User: The target is a cupin from an unclassified Mesorhizobium.

Target sequence: MWGDRAKGPAGTLLKVPGNWRAPVHAHTADYRAVVIKGLWAHWQMDGGEATKVELPPGSYWTQKANEMHDDACLSETECVILLINDTPYETYFQK

Starting binder sequence: QDLRIVRAEVDERNERVFLEFSNGKTVDVPADFARFGDEHYFYAYAYNLYEDDPPDIRYEIMAMYRVDDNGRLTRFQAFIAEPLRR

Co-folded model of the target and the binder:
Amino acid sequence: MWGDRAKGPAGTLLKVPGNWRAPVHAHTADYRAVVIKGLWAHWQMDGGEATKVELPPGSYWTQKANEMHDDACLSETECVILLINDTPYETYFQK
Amino acid sequence: QDLRIVRAEVDERNERVFLEFSNGKTVDVPADFARFGDEHYFYAYAYNLYEDDPPDIRYEIMAMYRVDDNGRLTRFQAFIAEPLRR
């Protein structure tokens, strides 16, 4: 993996604890991601939790900049996510 | 080898966190806070967590926890978004 997400472009490996739910957030850049291990979930806030998509290993998704979304590690074991951004990337919570 | 947070103290009023890592490093840094139900979260940036880090490499830390009746953090879970090194 290479780069610094704040300076882009970069690849980042996230090792997220099992049974973990993120707060609603957005990013200042687009990203694309792949699930390496664990069962992930990703959904858009404008669709509510009913739009939650379960993402087993090998799953791929994209996320547009400045759109509020949420994520979770649904498995009891750790999730490992490869995240790739091409431009500088910051994260901010819903206000 | 994997860096872990072994102690955390939050100061939501002043928007800061103190963190101690498994390698003995400590930081006191600004943080952003959020809530969802009973879960509390902070998001923070830290630098120079490993001795051989470049001077401006930035780590992103997100934590999820609860606060008991004594104000202590419980059920603390966190991850560090680590830029991989060559």

Reply: All the structures and binding outcomes discussed here are computed predictions, and none is a measurement.

User: With the starting binder as the template, what happens to binding when it carries F to E at position 36 and M to R at position 64?

Reply: Binding is predicted to stay level, so the template is unchanged. On binder strand 6, R64 keeps methionine's contact with target W20 and adds a hydrogen bond to the target's N19 backbone. On strand 4, E36 trades contact with target R21 for P23 and a hydrogen bond to the V24 backbone, but sits near the target's similarly charged D70. Gains and costs may cancel.

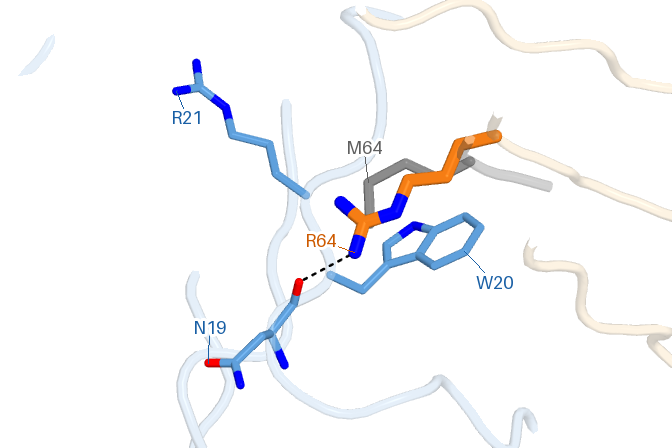
M to R at position 64 beside target N19, W20 and R21, with the old side chain gray, the new one orange and target residues blue. Each close-up shows one of several predicted models, with close polar atoms joined by dashes; the discussion ignores those that don't recur across predictions.

User: Can the variant with D to N at position 32 and A to P at position 81 out-bind the template?

Reply: No, it is predicted to fall far short, and the model cannot place it reliably. In the template, D32 rests against target F93 and forms a salt bridge with K95, while A81 grazes target R5, T12 and L14. Proline lacks a backbone NH and could distort binder strand 7, but this step cannot separate the mutations.

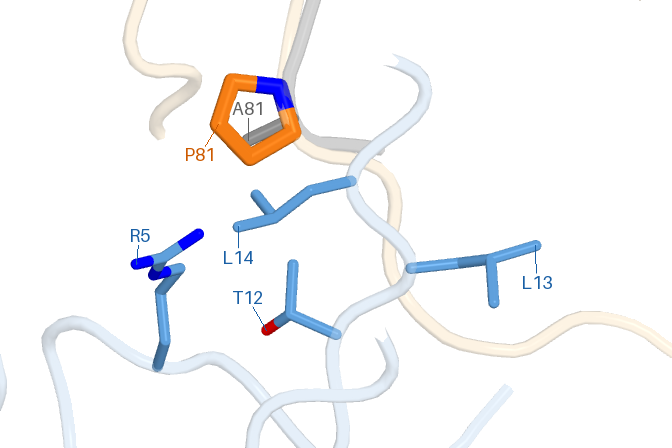
A to P at position 81, with target R5, T12, L13 and L14.

User: How does I to V at position 57 affect recognition of the target?

Reply: Predicted recognition is essentially the same, and the template keeps I57. This loop residue only brushes target D4, and valine makes no lasting contact, so there seems little to lose.

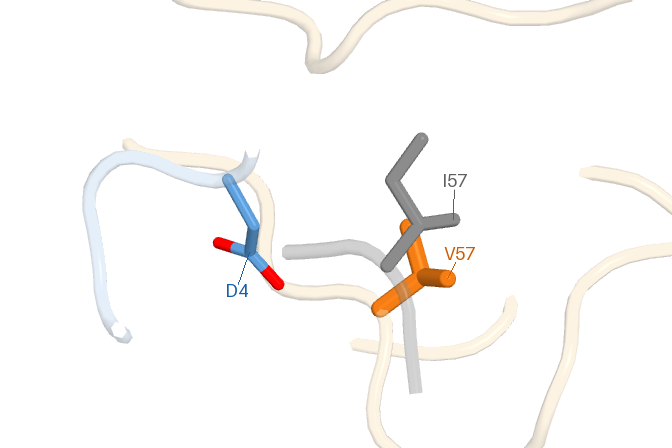
I to V at position 57, with target D4.

User: What happens with D to Y at position 2 and A to L at position 81?

Reply: Predicted binding deteriorates sharply, with no dependable bound arrangement. Tyrosine removes the charge that pairs the binder's loop residue D2 with target K15, and leucine may be too bulky where alanine lies near target R5, T12 and L14. Either or both could be responsible.

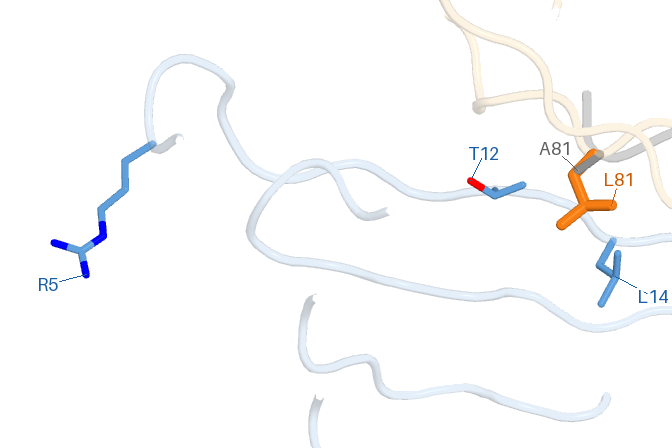
A to L at position 81, with target R5, T12 and L14.

User: Can M to R at position 64 alone beat the template?

Reply: No, the prediction is a tie, so M64 stays. Arginine again lies against target W20 and hydrogen bonds to the N19 backbone. That bond may only repay the cost of drawing a charged group out of water.

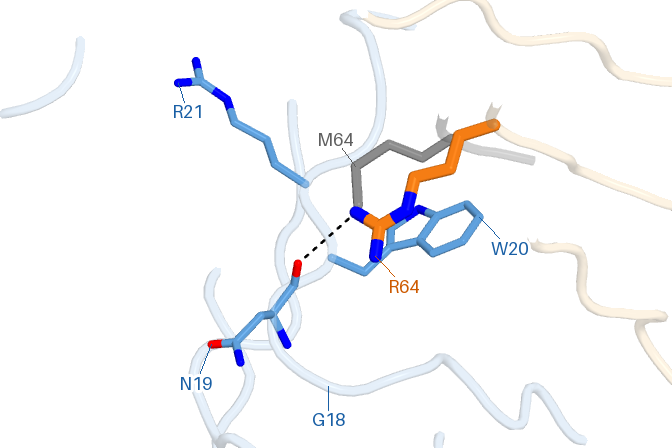
M to R at position 64, with target G18, N19, W20 and R21.

User: Could you help me understand the effect of Y to V at position 41?

Reply: Recognition is predicted to suffer greatly, and no reliable complex emerges. On binder strand 5, Y41 lies across target R21, A22 and P23 and hydrogen bonds to the R21 backbone. Valine suits strands, but its side chain cannot make that bond and probably lacks the reach to cover this patch.

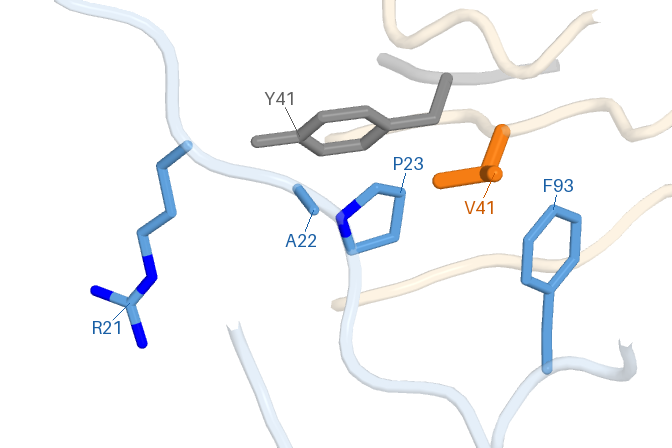
Y to V at position 41, with target R21, A22, P23 and F93.

User: What happens when the binder carries E to P at position 51?

Reply: Binding is expected to stay level, and the template keeps E51. Neither residue makes steady contact with the target, and this binder loop apparently accommodates proline's restricted backbone.

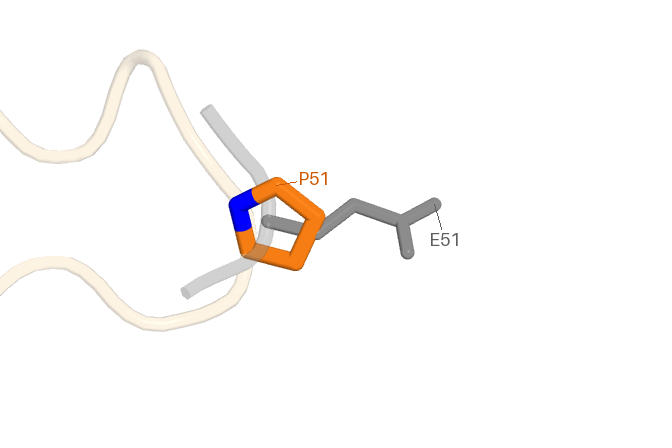
E to P at position 51, with no target residue near enough to draw.

User: Can I to R at position 57 with P to Q at position 83 out-bind the template?

Reply: No, it ties in the predictions, and neither mutation is kept. Binder R57 turns a faint contact with target D4 into a salt bridge, while Q83 on strand 7 loses proline's light touch on target G3. A salt bridge from a loop may add little when water competes for both charges.

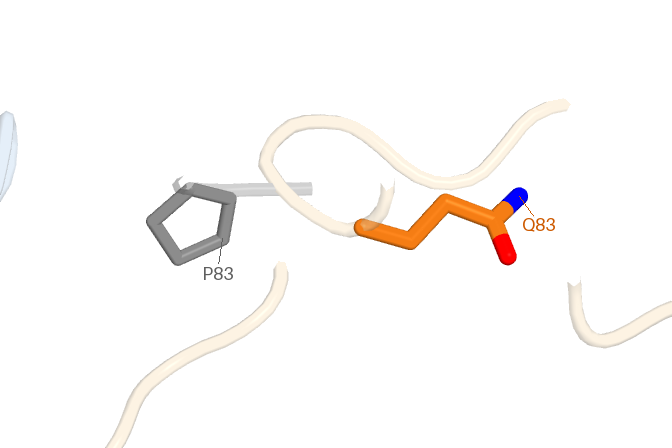
P to Q at position 83, with the old binder laid onto the new pose and no target residue near enough to draw.

User: How do F to L at position 33 and Y to H at position 43 affect recognition?

Reply: Predicted recognition improves, and both mutations enter the template. On strand 4, F33 only skims target F93, whereas L33 makes a backbone hydrogen bond to target K95. On strand 5, H43 contacts target T91 and F93, as tyrosine does. Nearby, binder D32 gains a hydrogen bond to the target's F93 backbone, binder Y41 meets that same residue, and binder E60 hydrogen bonds to target T91. The smaller side chains may let this end of the target settle closer, though neither earns the credit alone.

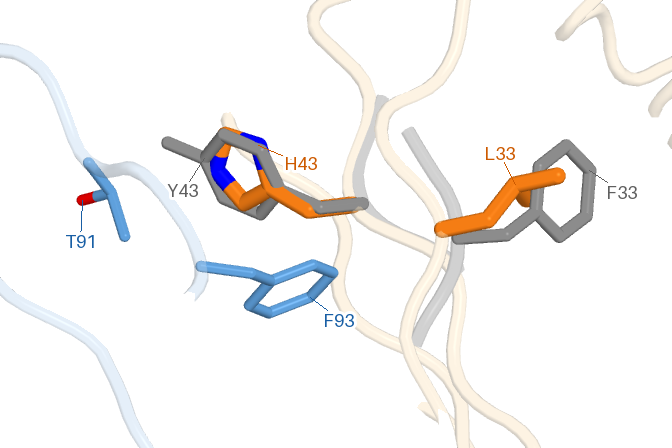
Y to H at position 43 and F to L at position 33, with target T91 and F93.

User: What happens with E to Q at position 60 and A to V at position 78?

Reply: Modelled binding deteriorates, so both are dropped. On strand 6, Q60 loses the salt bridge to target R5 but hydrogen bonds to target Y89 and T91. On strand 7, V78 brushes target W20 as well as P17. Binder A34 and Y41 lose packing against target P23 and R21, respectively. Lost charge or added bulk could be the cause.

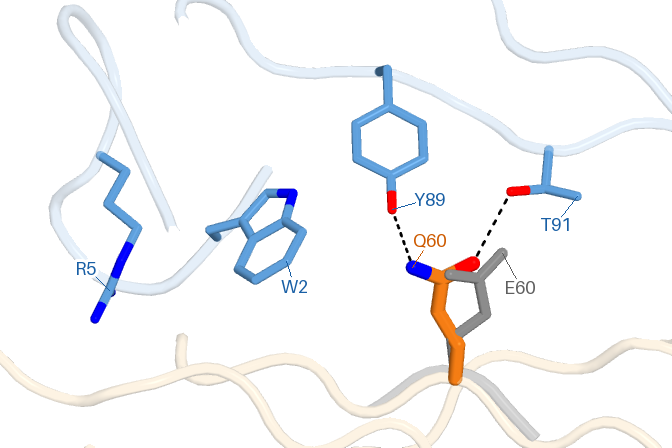
E to Q at position 60, with target W2, R5, Y89 and T91.

User: Can E to G at position 60 out-bind the template?

Reply: No, it is predicted to tie, and E60 stays. Glycine gives up both the salt bridge to target R5 and the hydrogen bond to T91, so these look dispensable, although a new contact between binder R86 and target W2 may compensate. That makes V78 the likelier suspect in the previous step.

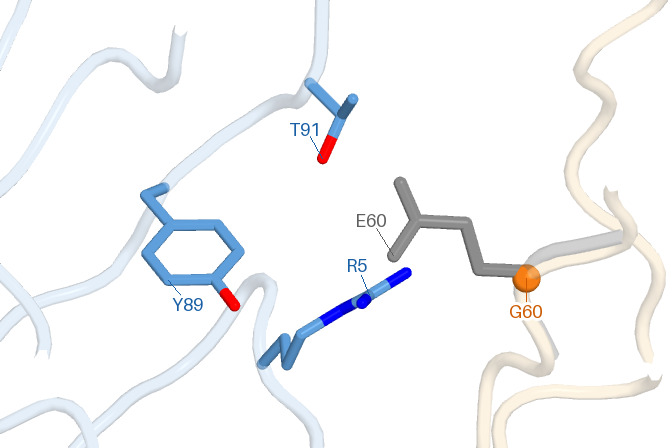
E to G at position 60, with target R5, Y89 and T91.

User: I wonder what H to L at position 43 does to recognition.

Reply: Recognition is predicted to improve, and L43 joins the template. Like histidine, it sits against target T91 and F93. Binder R58 gains packing against target E90, while binder Y45 loses its hydrogen bond there. The contacts alone do not explain the gain, but nonpolar leucine plausibly suits the target's F93 ring and T91 methyl group better than polar histidine.

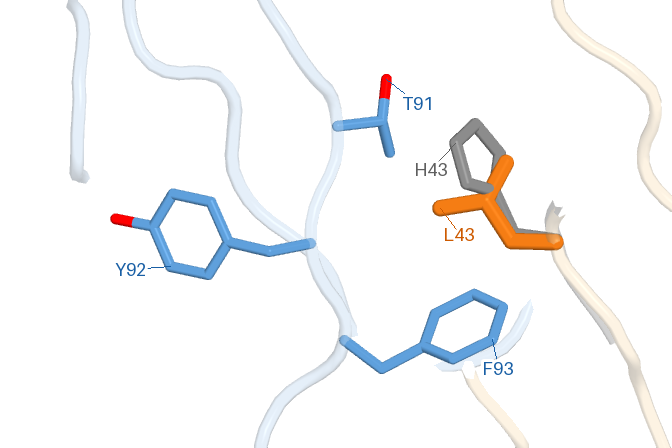
H to L at position 43, with target T91, Y92 and F93.

User: What happens to binding with A to V at position 34 and E to M at position 82?

Reply: Computed binding improves, and the template takes both. On strand 4, V34 offers more nonpolar surface to alanine's partners, target P23 and F93. On strand 7, M82 keeps the backbone pairing with target L13 and now also packs against it. Both could bury more hydrophobic surface, and their shares are unresolved.

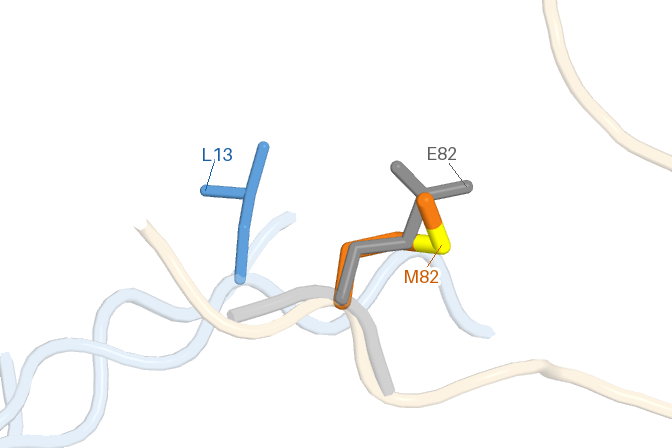
E to M at position 82, with target L13.

User: Can the variant with P to S at position 83 out-bind this template?

Reply: No, its predicted binding falls far short. Both residues lightly touch target G11 and T12, and serine also grazes W2, so contacts do not account for the loss. Proline may hold the binder's M82 and L84 in shape for backbone pairing with target L13 and G11. Glutamine's tie at this position comes on an earlier template and alongside R57, so any such role seems to depend on context.

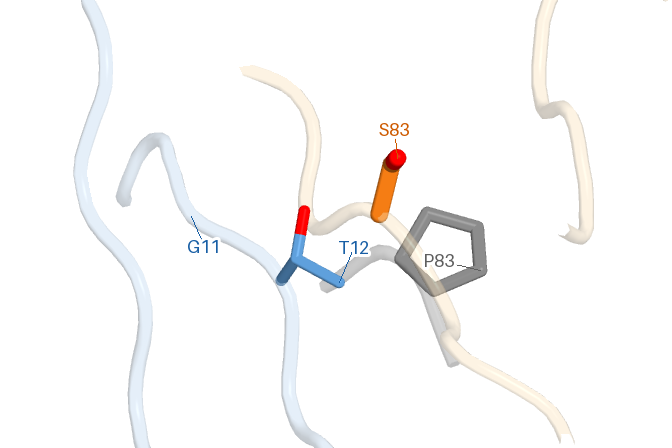
P to S at position 83, with target G11 and T12.

User: What is the effect on recognition of D to N at position 32 alone?

Reply: Recognition looks essentially the same in the model, and D32 stays. Asparagine retains the contact with target F93 and loses the salt bridge to K95 at no evident cost. This points toward P81 as the trouble in the second step, although the template differs.

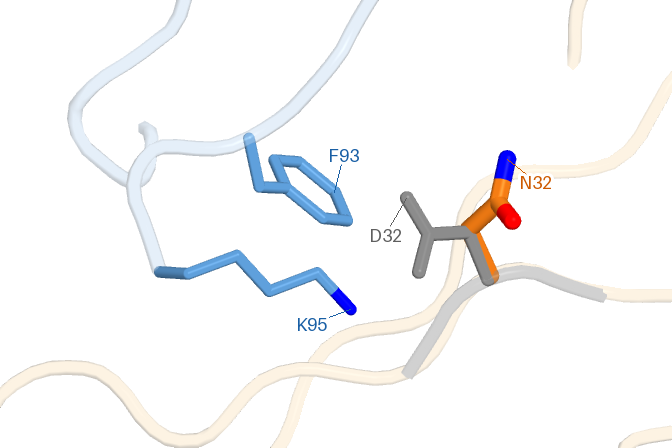
D to N at position 32, with target F93 and K95.

User: What happens with M to F at position 82 and L to F at position 84?

Reply: Binding is expected to deteriorate, so neither is kept. The backbone bonds to target L13 and G11 survive, but F82 loses methionine's packing against L13. In the adjoining binder loop, F84 adds contacts with target L13 and L82, while binder F79 loses target P17. The rings may shift the strand's fit, and either could be responsible.

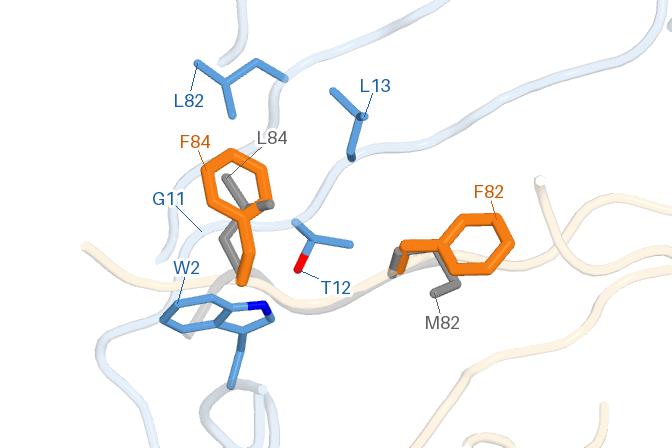
L to F at position 84 and M to F at position 82, with target W2, G11, T12, L13 and L82.

User: Can Y to M at position 41 beat the template?

Reply: No, it is predicted to bind far worse, with no trustworthy placement on the target. The template's Y41 lies against target W20 and P23 and hydrogen bonds to the R21 backbone. Since methionine and valine both fare badly, hydrophobicity seems insufficient here, and the ring, its hydroxyl or both probably matter.

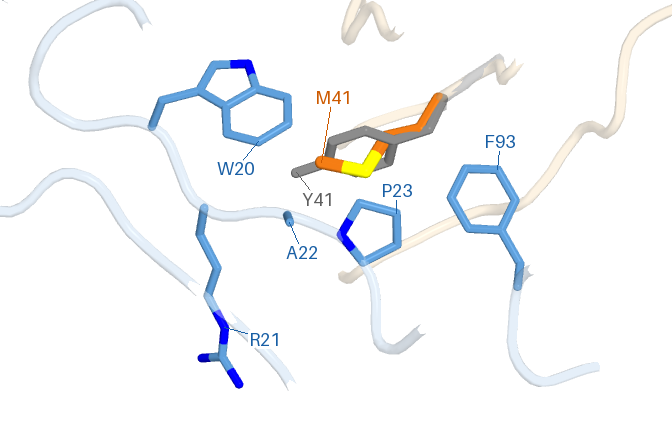
Y to M at position 41, with target W20, R21, A22, P23 and F93.

User: Could you explain how A to L at position 78 affects recognition?

Reply: Predicted recognition suffers greatly, so A78 stays. Both residues only skim target P17 and W20, but with leucine, binder D2 loses its salt bridge to target K15 and binder F79 loses target L14. Extra bulk may displace neighbouring parts of the binder, which would also fit the earlier decline involving V78.

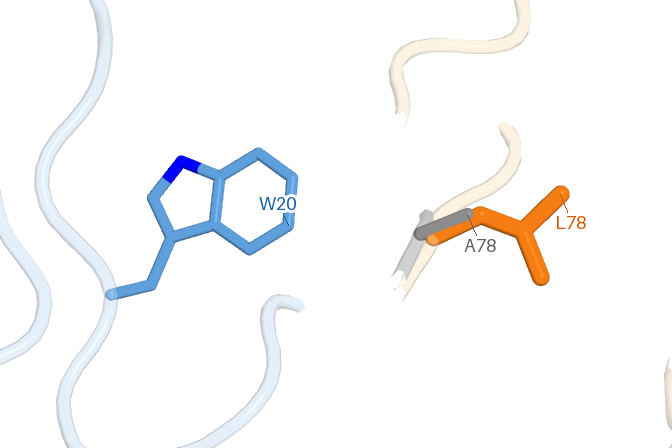
A to L at position 78, with target W20.

User: Which design is best overall, and what does this target want from a binder?

Reply: The best is the current template, which is predicted to bind far better than the start and has a confidently modelled interface. It carries F to L at position 33, A to V at position 34, Y to L at position 43 and E to M at position 82.

Final sequence: QDLRIVRAEVDERNERVFLEFSNGKTVDVPADLVRFGDEHYFLAYAYNLYEDDPPDIRYEIMAMYRVDDNGRLTRFQAFIAMPLRR

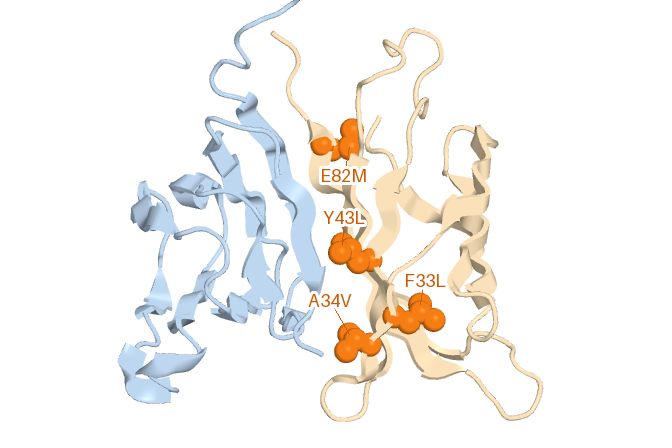
The whole final complex, with the target pale blue, the binder pale orange and side chains that differ from the start as orange spheres.

The predictions favor moderately sized nonpolar side chains around target P23, T91 and F93. Leucine at binder position 43 has the clearest support, while L33 and V34 each succeed as part of a pair. They also favor tyrosine at position 41, which covers target W20 and P23 and bonds to the R21 backbone. Binder F36, M62, M64, Q77 and F79 add packing on and around target W20.

At the target's G11 to L13 strand, the favored design pairs backbones through binder M82 and L84, with methionine against target L13 and proline retained at position 83. Alanine is preferred at binder position 78 and probably at 81, where the evidence comes only from paired mutations.

The predictions argue against enlarging those alanines, putting valine or methionine at 41 or serine at 83, or placing phenylalanine at both 82 and 84. Salt bridges from binder positions 32, 57 and 60 appear to matter little, so the modelled preference is for close nonpolar fit and well-placed backbone hydrogen bonds.